# Editing a minibinder against a DUF6869 domain protein

The target is a DUF6869 domain-containing protein from Pseudomonadota, and the sequence used here may be one domain of it. The binder is a helical minibinder of 63 residues. All structures and outcomes below are computed, and none has been measured.

Target sequence: MALTEIDRTAWISAYIKAQSSPQPVIADHPCWWAIERFMDLDQLDSAEDAWSAILGVLERRPAARVLQLLAAGPLEDLIHYWGPHFIERIEETARENAQFRALLNGVWQSSTSDIWSRVRRAALGDCS

Starting binder: MSKKEKIERYLIQQLVVEFIIENGGSLNSFSDIEGLTKEEAFEKAKKEYPDKFKELFKRFFEN

Modelled complex:
């Protein structure tokens, strides 16, 4: 079932709140579910939801620390598990959105060499 | 993935990002960690900067 606008907004808001905390959120924290949800990537529908939520978090222009965590966690995980599915969309989005292009620079290597080189080229503005 | 594994991945992510931020994004501008996974970079930072790692760990897990 596709992500509703209300569910998406709640997820984005909870994620930003959790990652803005001065201390790491513990698993019984009220916002832990938003961090955990980004890790539930075994179904394509969940991966599509994660893609939408990542863009939503980026659009909110949160503090740089939150963006670094978004890149090194949710976006990196999406590329790791679903790189072939999203790579063209990543390249297109990086061409059209300077904030997303900047976000890609916070992603660590965790994918195949083919996917990783395309991610790096997209981050540097050198898309094929 | 178990709940324990999710917590561990989350904590590694937090420590690595905070270490990078506190060092101005410069474990030599990623030259020392280029091509490493996040987990490999974490282990390298722990080995090469043990006092800094201990300081960050204490700050993150001390209540």
């Amino acid at each position: 079932m596709a992500l509703t606008e209300i569910d998406r907004t709640a997820w984005i808001s909870a994620y930003i709140k959790a990652q803005s905390s001065p201390q790491p959120v513990i698993a019984d924290h009220p916002c832990w579910w938003a961090i955990e949800r980004f890790m539930d990537l075994d179904q394509l529908d969940s991966a599509e939801d994660a893609w939408s939520a990542i863009l939503g978090v980026l659009e909110r222009r949160p503090a740089a620390r939150v963006l670094q965590l978004l890149a090194a966690g949710p976006l990196e995980d999406l590329i790791h598990y679903w790189g072939p599915h999203f790579i063209e969309r990543i390249e297109e989005t990086a061409r059209e959105n300077a904030q997303f292009r900047a976000l890609l620079n916070g992603v660590w290597q965790s994918s195949t060499s083919d996917i990783w080189s395309r991610v790096r080229r997209a981050a540097l503005g050198d898309c094929s | 993935m178990s709940k324990k594994e999710k917590i561990e991945r989350y904590l590694i992510q937090q420590l690595v990002v905070e270490f990078i931020i506190e060092n101005g994004g410069s474990l030599n501008s990623f030259s020392d960690i280029e091509g490493l996974t996040k987990e490999e970079a974490f282990e390298k930072a722990k080995k090469e900067y043990p006092d800094k790692f201990k300081e960050l760990f204490k700050r993150f897990f001390e209540n």

The site is mostly helical, with flanking loops. On the target, Trp32, Ile35, Met39, Leu69 and Ala72 offer nonpolar surface, while Glu36, Asp40, Glu76 and Asp77 supply negative charge. Target loops contribute Pro24, Val25 and Trp108. The binder's first helix makes most of the starting contacts. Each design edits the parent sequence, meaning the best one so far.

## Design 1: Gln13His/Leu36Glu

After Gln13His/Leu36Glu, the predicted affinity for the target is lower. In the parent, binder Gln13 packs against target Ala72 and Gly73, and the binder's loop residue Leu36 grazes target Trp108 and Gln109. The variant cannot be placed reliably, so its contacts are unknown. A rigid imidazole may fit poorly against the target helix, but either edit could be responsible. The parent stays.

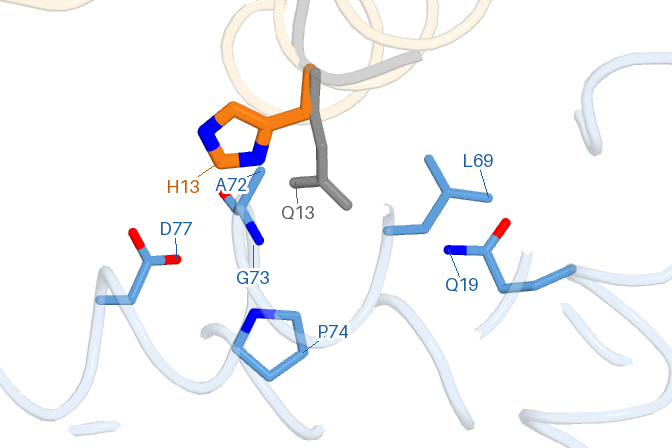
Gln13His near target Gln19, Leu69, Ala72, Gly73, Pro74 and Asp77, with the old side chain gray, the new one orange and target residues blue. Here and below, any dashes link polar atoms that lie close in one sampled model; a bond that most other predictions lack is treated as absent in the text.

## Design 2: Phe61Leu

Variant Phe61Leu behaves in the model as a binder roughly equivalent to the parent. Position 61, in the binder's fourth helix, has no persistent target contact with either side chain, which probably explains the tolerance. The edit is not kept.

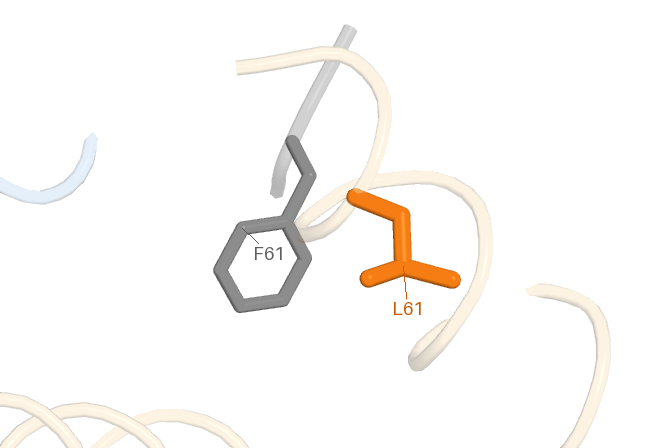
Phe61Leu, with no target residue close enough to draw.

## Design 3: Leu11Phe

In silico, Leu11Phe should raise affinity for the target. Leu11, in the binder's first helix, only brushes target Pro24, and Phe11 makes no lasting contact, so the effect seems indirect. Binder Tyr10 gains a hydrogen bond and packing with target Gln19, while losing target Pro24 and its bond to the Val25 backbone. Binder Leu27 gains target Ala102, and binder Ile7 leaves target Ala27. The larger ring may adjust how the binder's helices sit. The edit is carried forward.

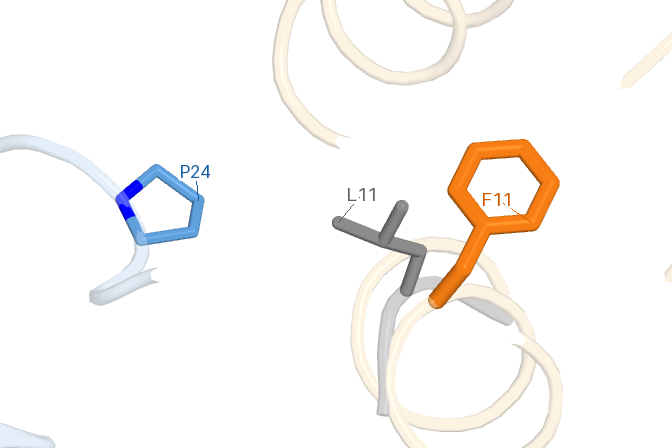
Leu11Phe beside target Pro24.

## Design 4: Gln13Asn/Ser31Lys

Following Gln13Asn/Ser31Lys, the modelled complex is more stable. Binder Gln13 packs on target Ala72 and Gly73, whereas the shorter Asn13 hydrogen-bonds to the Ala72 backbone, and neighbouring binder Gln14 picks up packing on target Leu69. Position 31, in the binder's second helix, has no consistent contact before or after. A short amide plausibly suits this close approach to the target backbone, although the edits are not separated. Both enter the parent sequence.

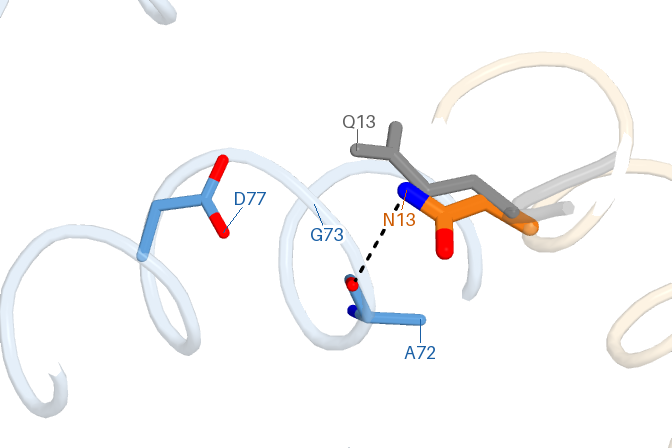
Gln13Asn with target Ala72, Gly73 and Asp77.

## Design 5: Leu36Glu

With Leu36Glu, predicted binding holds about steady versus the parent. Either side chain merely skims target Trp108, and binder Lys38 loses its packing on target Glu76. This loop position evidently tolerates a charge, which points to His13 as the likelier problem in design 1, though the parent has since changed. The edit is not kept.

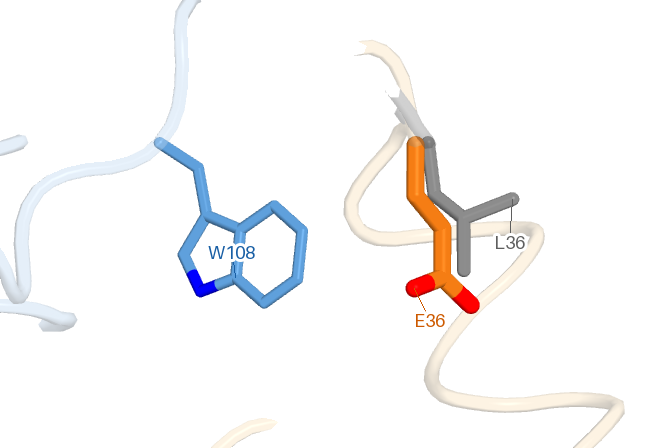
Leu36Glu near target Trp108.

## Design 6: Lys38Arg/Arg59Lys

According to the prediction, Lys38Arg/Arg59Lys makes the binder far worse at holding the target. In the binder's third helix, Arg38 retains the lysine's hydrogen bond to the target Ala72 backbone, salt bridge to Glu76 and packing on Trp108. In the fourth helix, Arg59 packs on and hydrogen-bonds to target Gln23 and Pro24, whereas Lys59 hardly reaches Gln23. Binder Leu27 also loses target Leu67, Gln68 and Ala102.

New polar contacts elsewhere, including a salt bridge from binder Asp32 to target Arg120, do not compensate. Losing the guanidinium at 59 is a plausible cause, but Arg38 may contribute. Both edits are dropped.

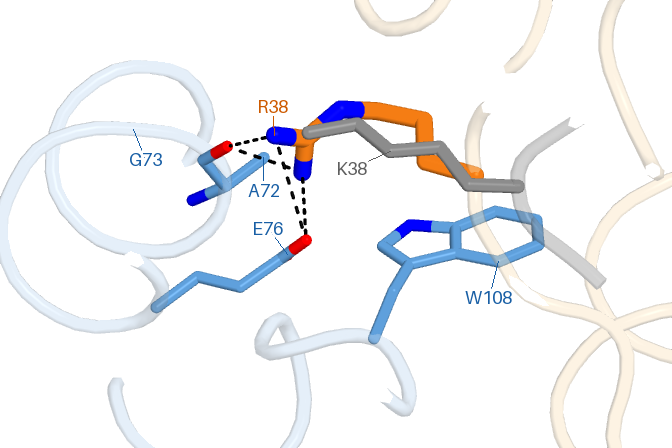
Lys38Arg with target Ala72, Gly73, Glu76 and Trp108.

## Design 7: Lys3Tyr/Phe60Leu

After Lys3Tyr/Phe60Leu, the computed affinity is higher. Lys3, near the start of the binder's first helix, has no regular partner, while Tyr3 hydrogen-bonds to target Trp32 and Glu36 and packs on Glu36. In the fourth helix, Leu60 keeps the phenylalanine's contact with target Pro24 but not Ile26.

Binder Lys6 trades its salt bridges to target Glu36 and Asp40 for a bond to the Met39 backbone, and binder Ile7 gains packing on Met39. Binder Tyr10 regains target Pro24 and loses its Gln19 bond. Tyrosine's ring and hydroxyl seem well matched to this mixed surface, but the credit belongs to the pair. Both edits are carried forward.

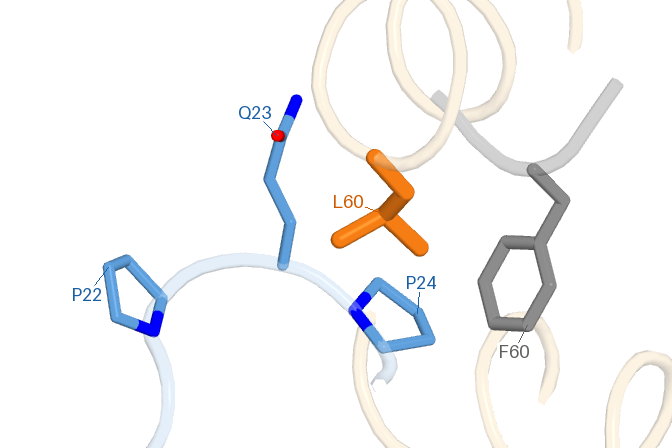
Phe60Leu with target Pro22, Gln23 and Pro24, the old binder laid onto the new pose.

## Design 8: Tyr10Phe

Variant Tyr10Phe is predicted to be a compromised binder. In this parent, binder Tyr10 packs on target Pro24, Trp32, Ile35 and Met39 and again hydrogen-bonds to the Val25 backbone. Phe10 keeps the helical partners but loses Pro24 and Val25. Binder Tyr3 and Lys6 also lose their bonds to target Trp32 and Met39, respectively. Since only a hydroxyl is removed, that group probably helps seat the first helix. Tyr10 stays.

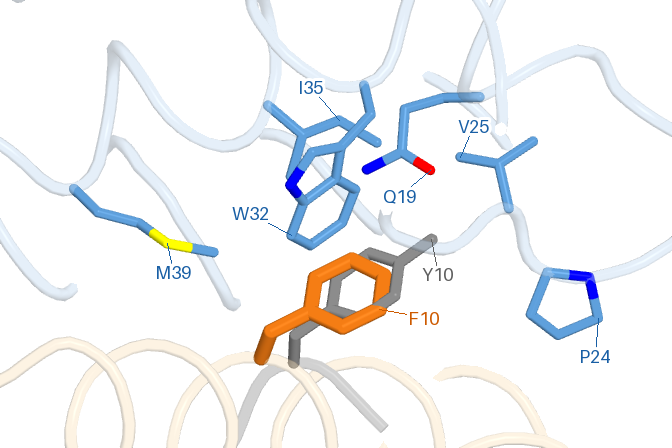
Tyr10Phe among target Gln19, Pro24, Val25, Trp32, Ile35 and Met39.

## Design 9: Leu27Met/Lys38Val

In silico, Leu27Met/Lys38Val should lower affinity. The binder's loop position 27 touches target Trp108 only lightly with either residue. Binder Val38 still packs on Trp108 but cannot form the lysine's salt bridge to target Glu76 or its bond to the Ala72 backbone. Binder Tyr3 also loses its bond to target Trp32. The missing amine is the likeliest explanation, though Met27 is not tested alone. Neither edit is kept.

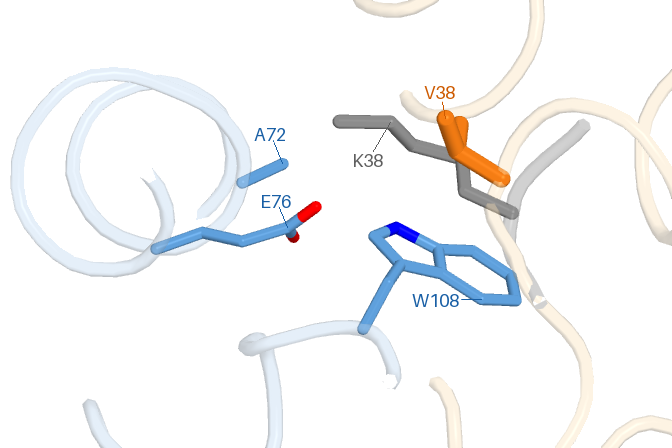
Lys38Val with target Ala72, Glu76 and Trp108.

## Design 10: Val16Asn/Lys38Asp

Following Val16Asn/Lys38Asp, the predicted complex is much less stable. Binder Val16, in the first helix, and Lys38 both pack on target Trp108 in the parent. The model finds no trustworthy arrangement for the variant. Chemically, Asn16 would set a polar group against the indole, and Asp38 would face target Glu76 with like charge. Either could be costly, and both are discarded.

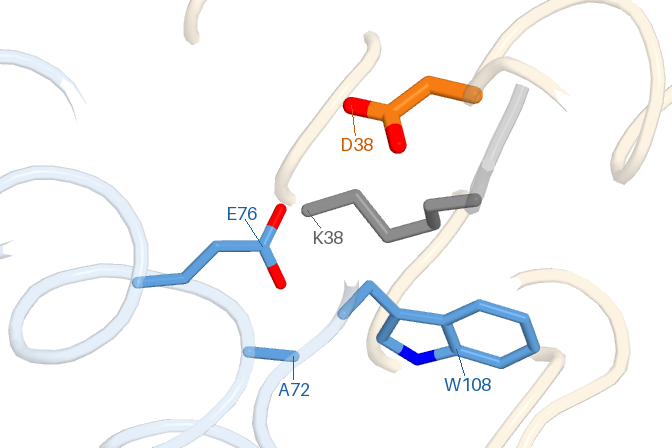
Lys38Asp with target Ala72, Glu76 and Trp108, the variant laid onto the earlier design's pose.

## Design 11: Val17Ile/Ile20Val

With Val17Ile/Ile20Val, modelled binding deteriorates versus the parent. Both sit in the binder's first helix. Ile17 keeps the valine's packing on target Gln68 and Leu69 and adds Ala72, while position 20 stays in marginal contact with target Gln68 and Trp108. The contacts do not explain the decline. The parent stays.

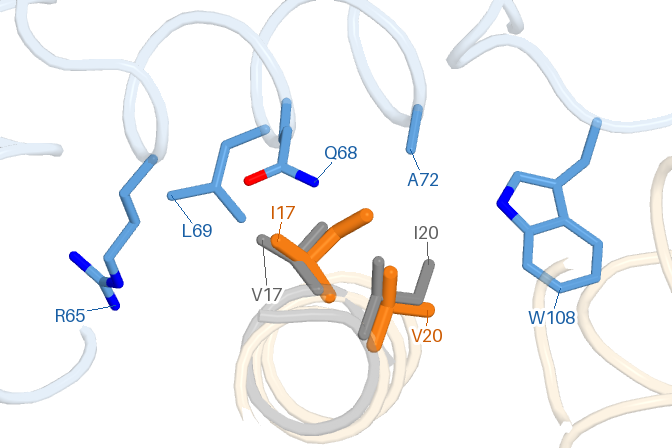
Val17Ile/Ile20Val with target Arg65, Gln68, Leu69, Ala72 and Trp108.

## Design 12: Glu62Asn

According to the prediction, Glu62Asn makes the binder better at holding the target. Glu62, in the binder's C-terminal tail, just grazes target Gln23, and Asn62 has no stable contact. Removing a negative charge might help against an acidic target, but no contact accounts for the gain. The edit is carried forward.

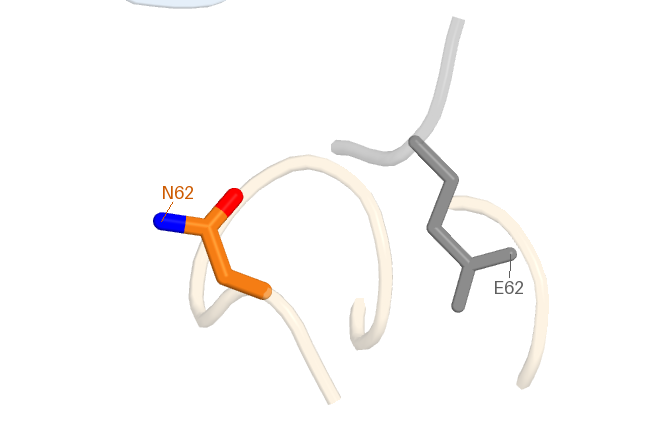
Glu62Asn, the old binder laid onto the new pose, with no target residue close enough to draw.

## Design 13: Val16Ile/Leu36Glu

After Val16Ile/Leu36Glu, the expected affinity is lower. Binder Val16 packs on target Trp108, whereas the larger Ile16 makes only glancing contact. Binder Glu36 loses the leucine's faint touch on Trp108, and binder Phe30 now packs there. Since Leu36Glu alone is neutral in an earlier parent, a poorer fit at 16 is the likelier cause. Neither edit is kept.

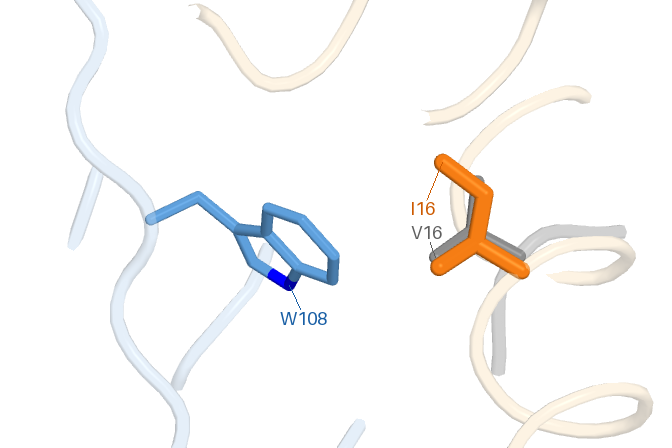
Val16Ile beside target Trp108.

## Design 14: Thr37Tyr

Variant Thr37Tyr behaves in the model as a severely compromised binder. Thr37, in the loop before the binder's third helix, lightly touches target Trp108, and Tyr37 packs on target Gln109. That exchange does not explain so large a drop. Threonine often caps the start of a helix, so losing it might disturb the helix carrying binder Lys38. Thr37 stays.

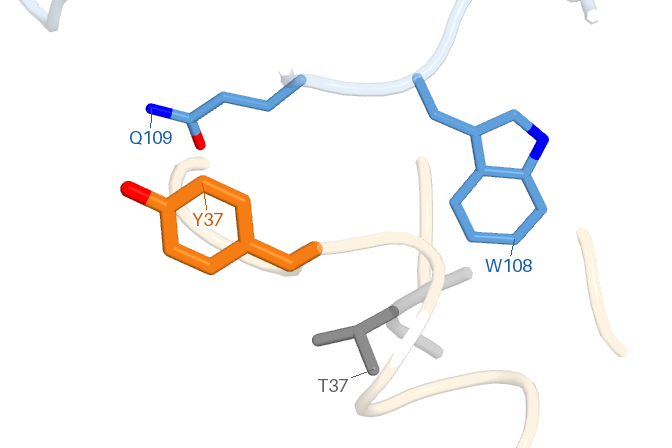
Thr37Tyr with target Trp108 and Gln109.

## Design 15: Arg59Glu

In silico, Arg59Glu should weaken binding. Binder Arg59 hydrogen-bonds to the target Pro24 backbone and packs on Ile26. Glu59 cannot donate to a backbone carbonyl and only brushes Ile26, and new packing of binder Phe30 on target Asn105 does not make up for it. Together with design 6, this suggests that the target loop wants arginine's reach and donor groups. Arg59 stays.

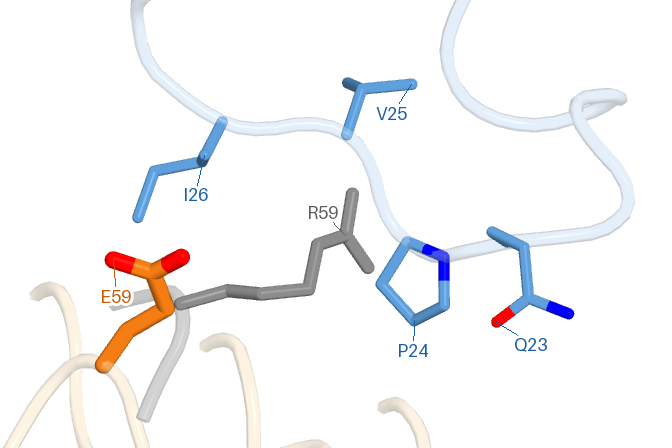
Arg59Glu with target Gln23, Pro24, Val25 and Ile26.

## Design 16: Asn28Val/Ala45Val

Following Asn28Val/Ala45Val, the computed complex is far less stable. The binder's loop residue 28 goes from grazing target Asn105 to packing on it, and position 45, in the third helix, has no steady contact either way. The interface offers no explanation, but a branched valine could strain the loop or crowd the binder's core. Both edits are dropped.

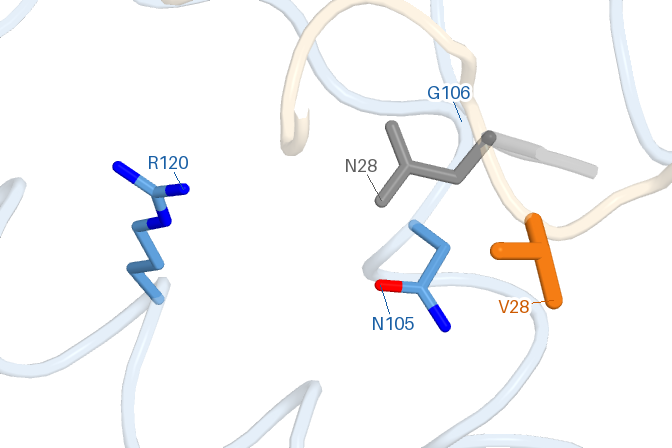
Asn28Val with target Asn105, Gly106 and Arg120.

## Design 17: Ser26Asp

With Ser26Asp, predicted binding falls below that of the parent. Ser26, in the loop after the binder's first helix, is at the fringe of target Gln68, and Asp26 loses that touch. So faint a contact explains little, although added negative charge may be unfavorable, in keeping with design 12. Ser26 stays.

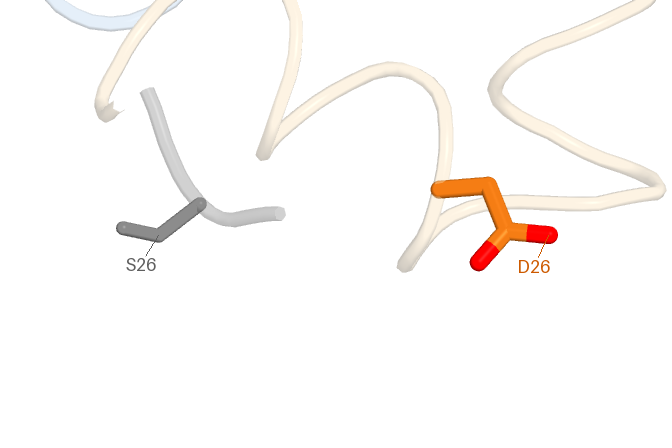
Ser26Asp, the old binder laid onto the new pose, with no target residue close enough to draw.

## Design 18: Lys31Val

According to the prediction, Lys31Val makes the binder worse at holding the target. Although it has no partner in design 4, binder Lys31 in this parent hydrogen-bonds to the backbones of target Asn105 and Val107 and packs on Trp108. Val31 does none of this. Binder Val16 also loses Trp108, while binder Leu27 gains it. The long chain and amine of lysine appear to secure this target loop. Lys31 stays.

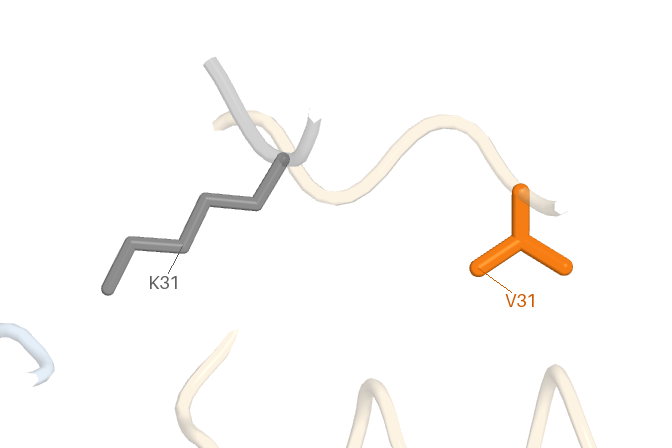
Lys31Val, the old binder laid onto the new pose, with no target residue close enough to draw.

## The final design

The best sequence is design 12, which carries Lys3Tyr/Leu11Phe/Gln13Asn/Ser31Lys/Phe60Leu/Glu62Asn. It is predicted to bind far better than the starting binder, with a confidently modelled interface.

Final binder: MSYKEKIERYFINQLVVEFIIENGGSLNSFKDIEGLTKEEAFEKAKKEYPDKFKELFKRLFNN

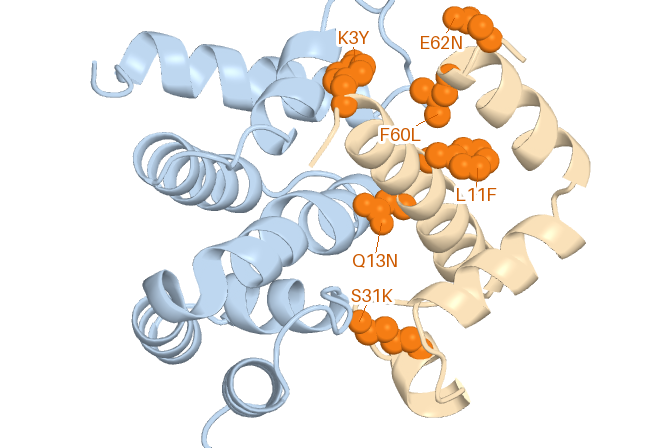
The final complex, with the target pale blue, the binder pale orange and side chains that differ from the start as orange spheres.

## What this target wants

The predictions favor a first helix that combines nonpolar packing with well-placed hydrogen bonds. Binder Tyr10 lies against target Trp32, Ile35 and Met39, with its hydroxyl on the Val25 backbone. Tyr3, bonded to target Trp32 and Glu36, and Asn13, bonded to the Ala72 backbone, each arrive in a favorable pair of edits. Binder Arg9, facing target Asp77, and Gln14, facing Gln19 and Arg65, also contribute contacts but are never varied.

Around target Trp108, the models favor a compact hydrophobic residue at binder position 16 and lysines at 31 and 38, which pack on the ring while their amines reach the target backbone and, for Lys38, Glu76. The target's Pro24 loop favors arginine at binder position 59. Binder Phe11 and Asn62 improve the prediction without steady contacts.

The results argue against removing the Tyr10 hydroxyl, shortening either lysine, placing acids at binder positions 26, 38 or 59, or putting a bulky ring at 37. Extra contact alone is a poor guide, since the designs with Ile17, Val28 and Tyr37 all gain packing yet are predicted to bind less well.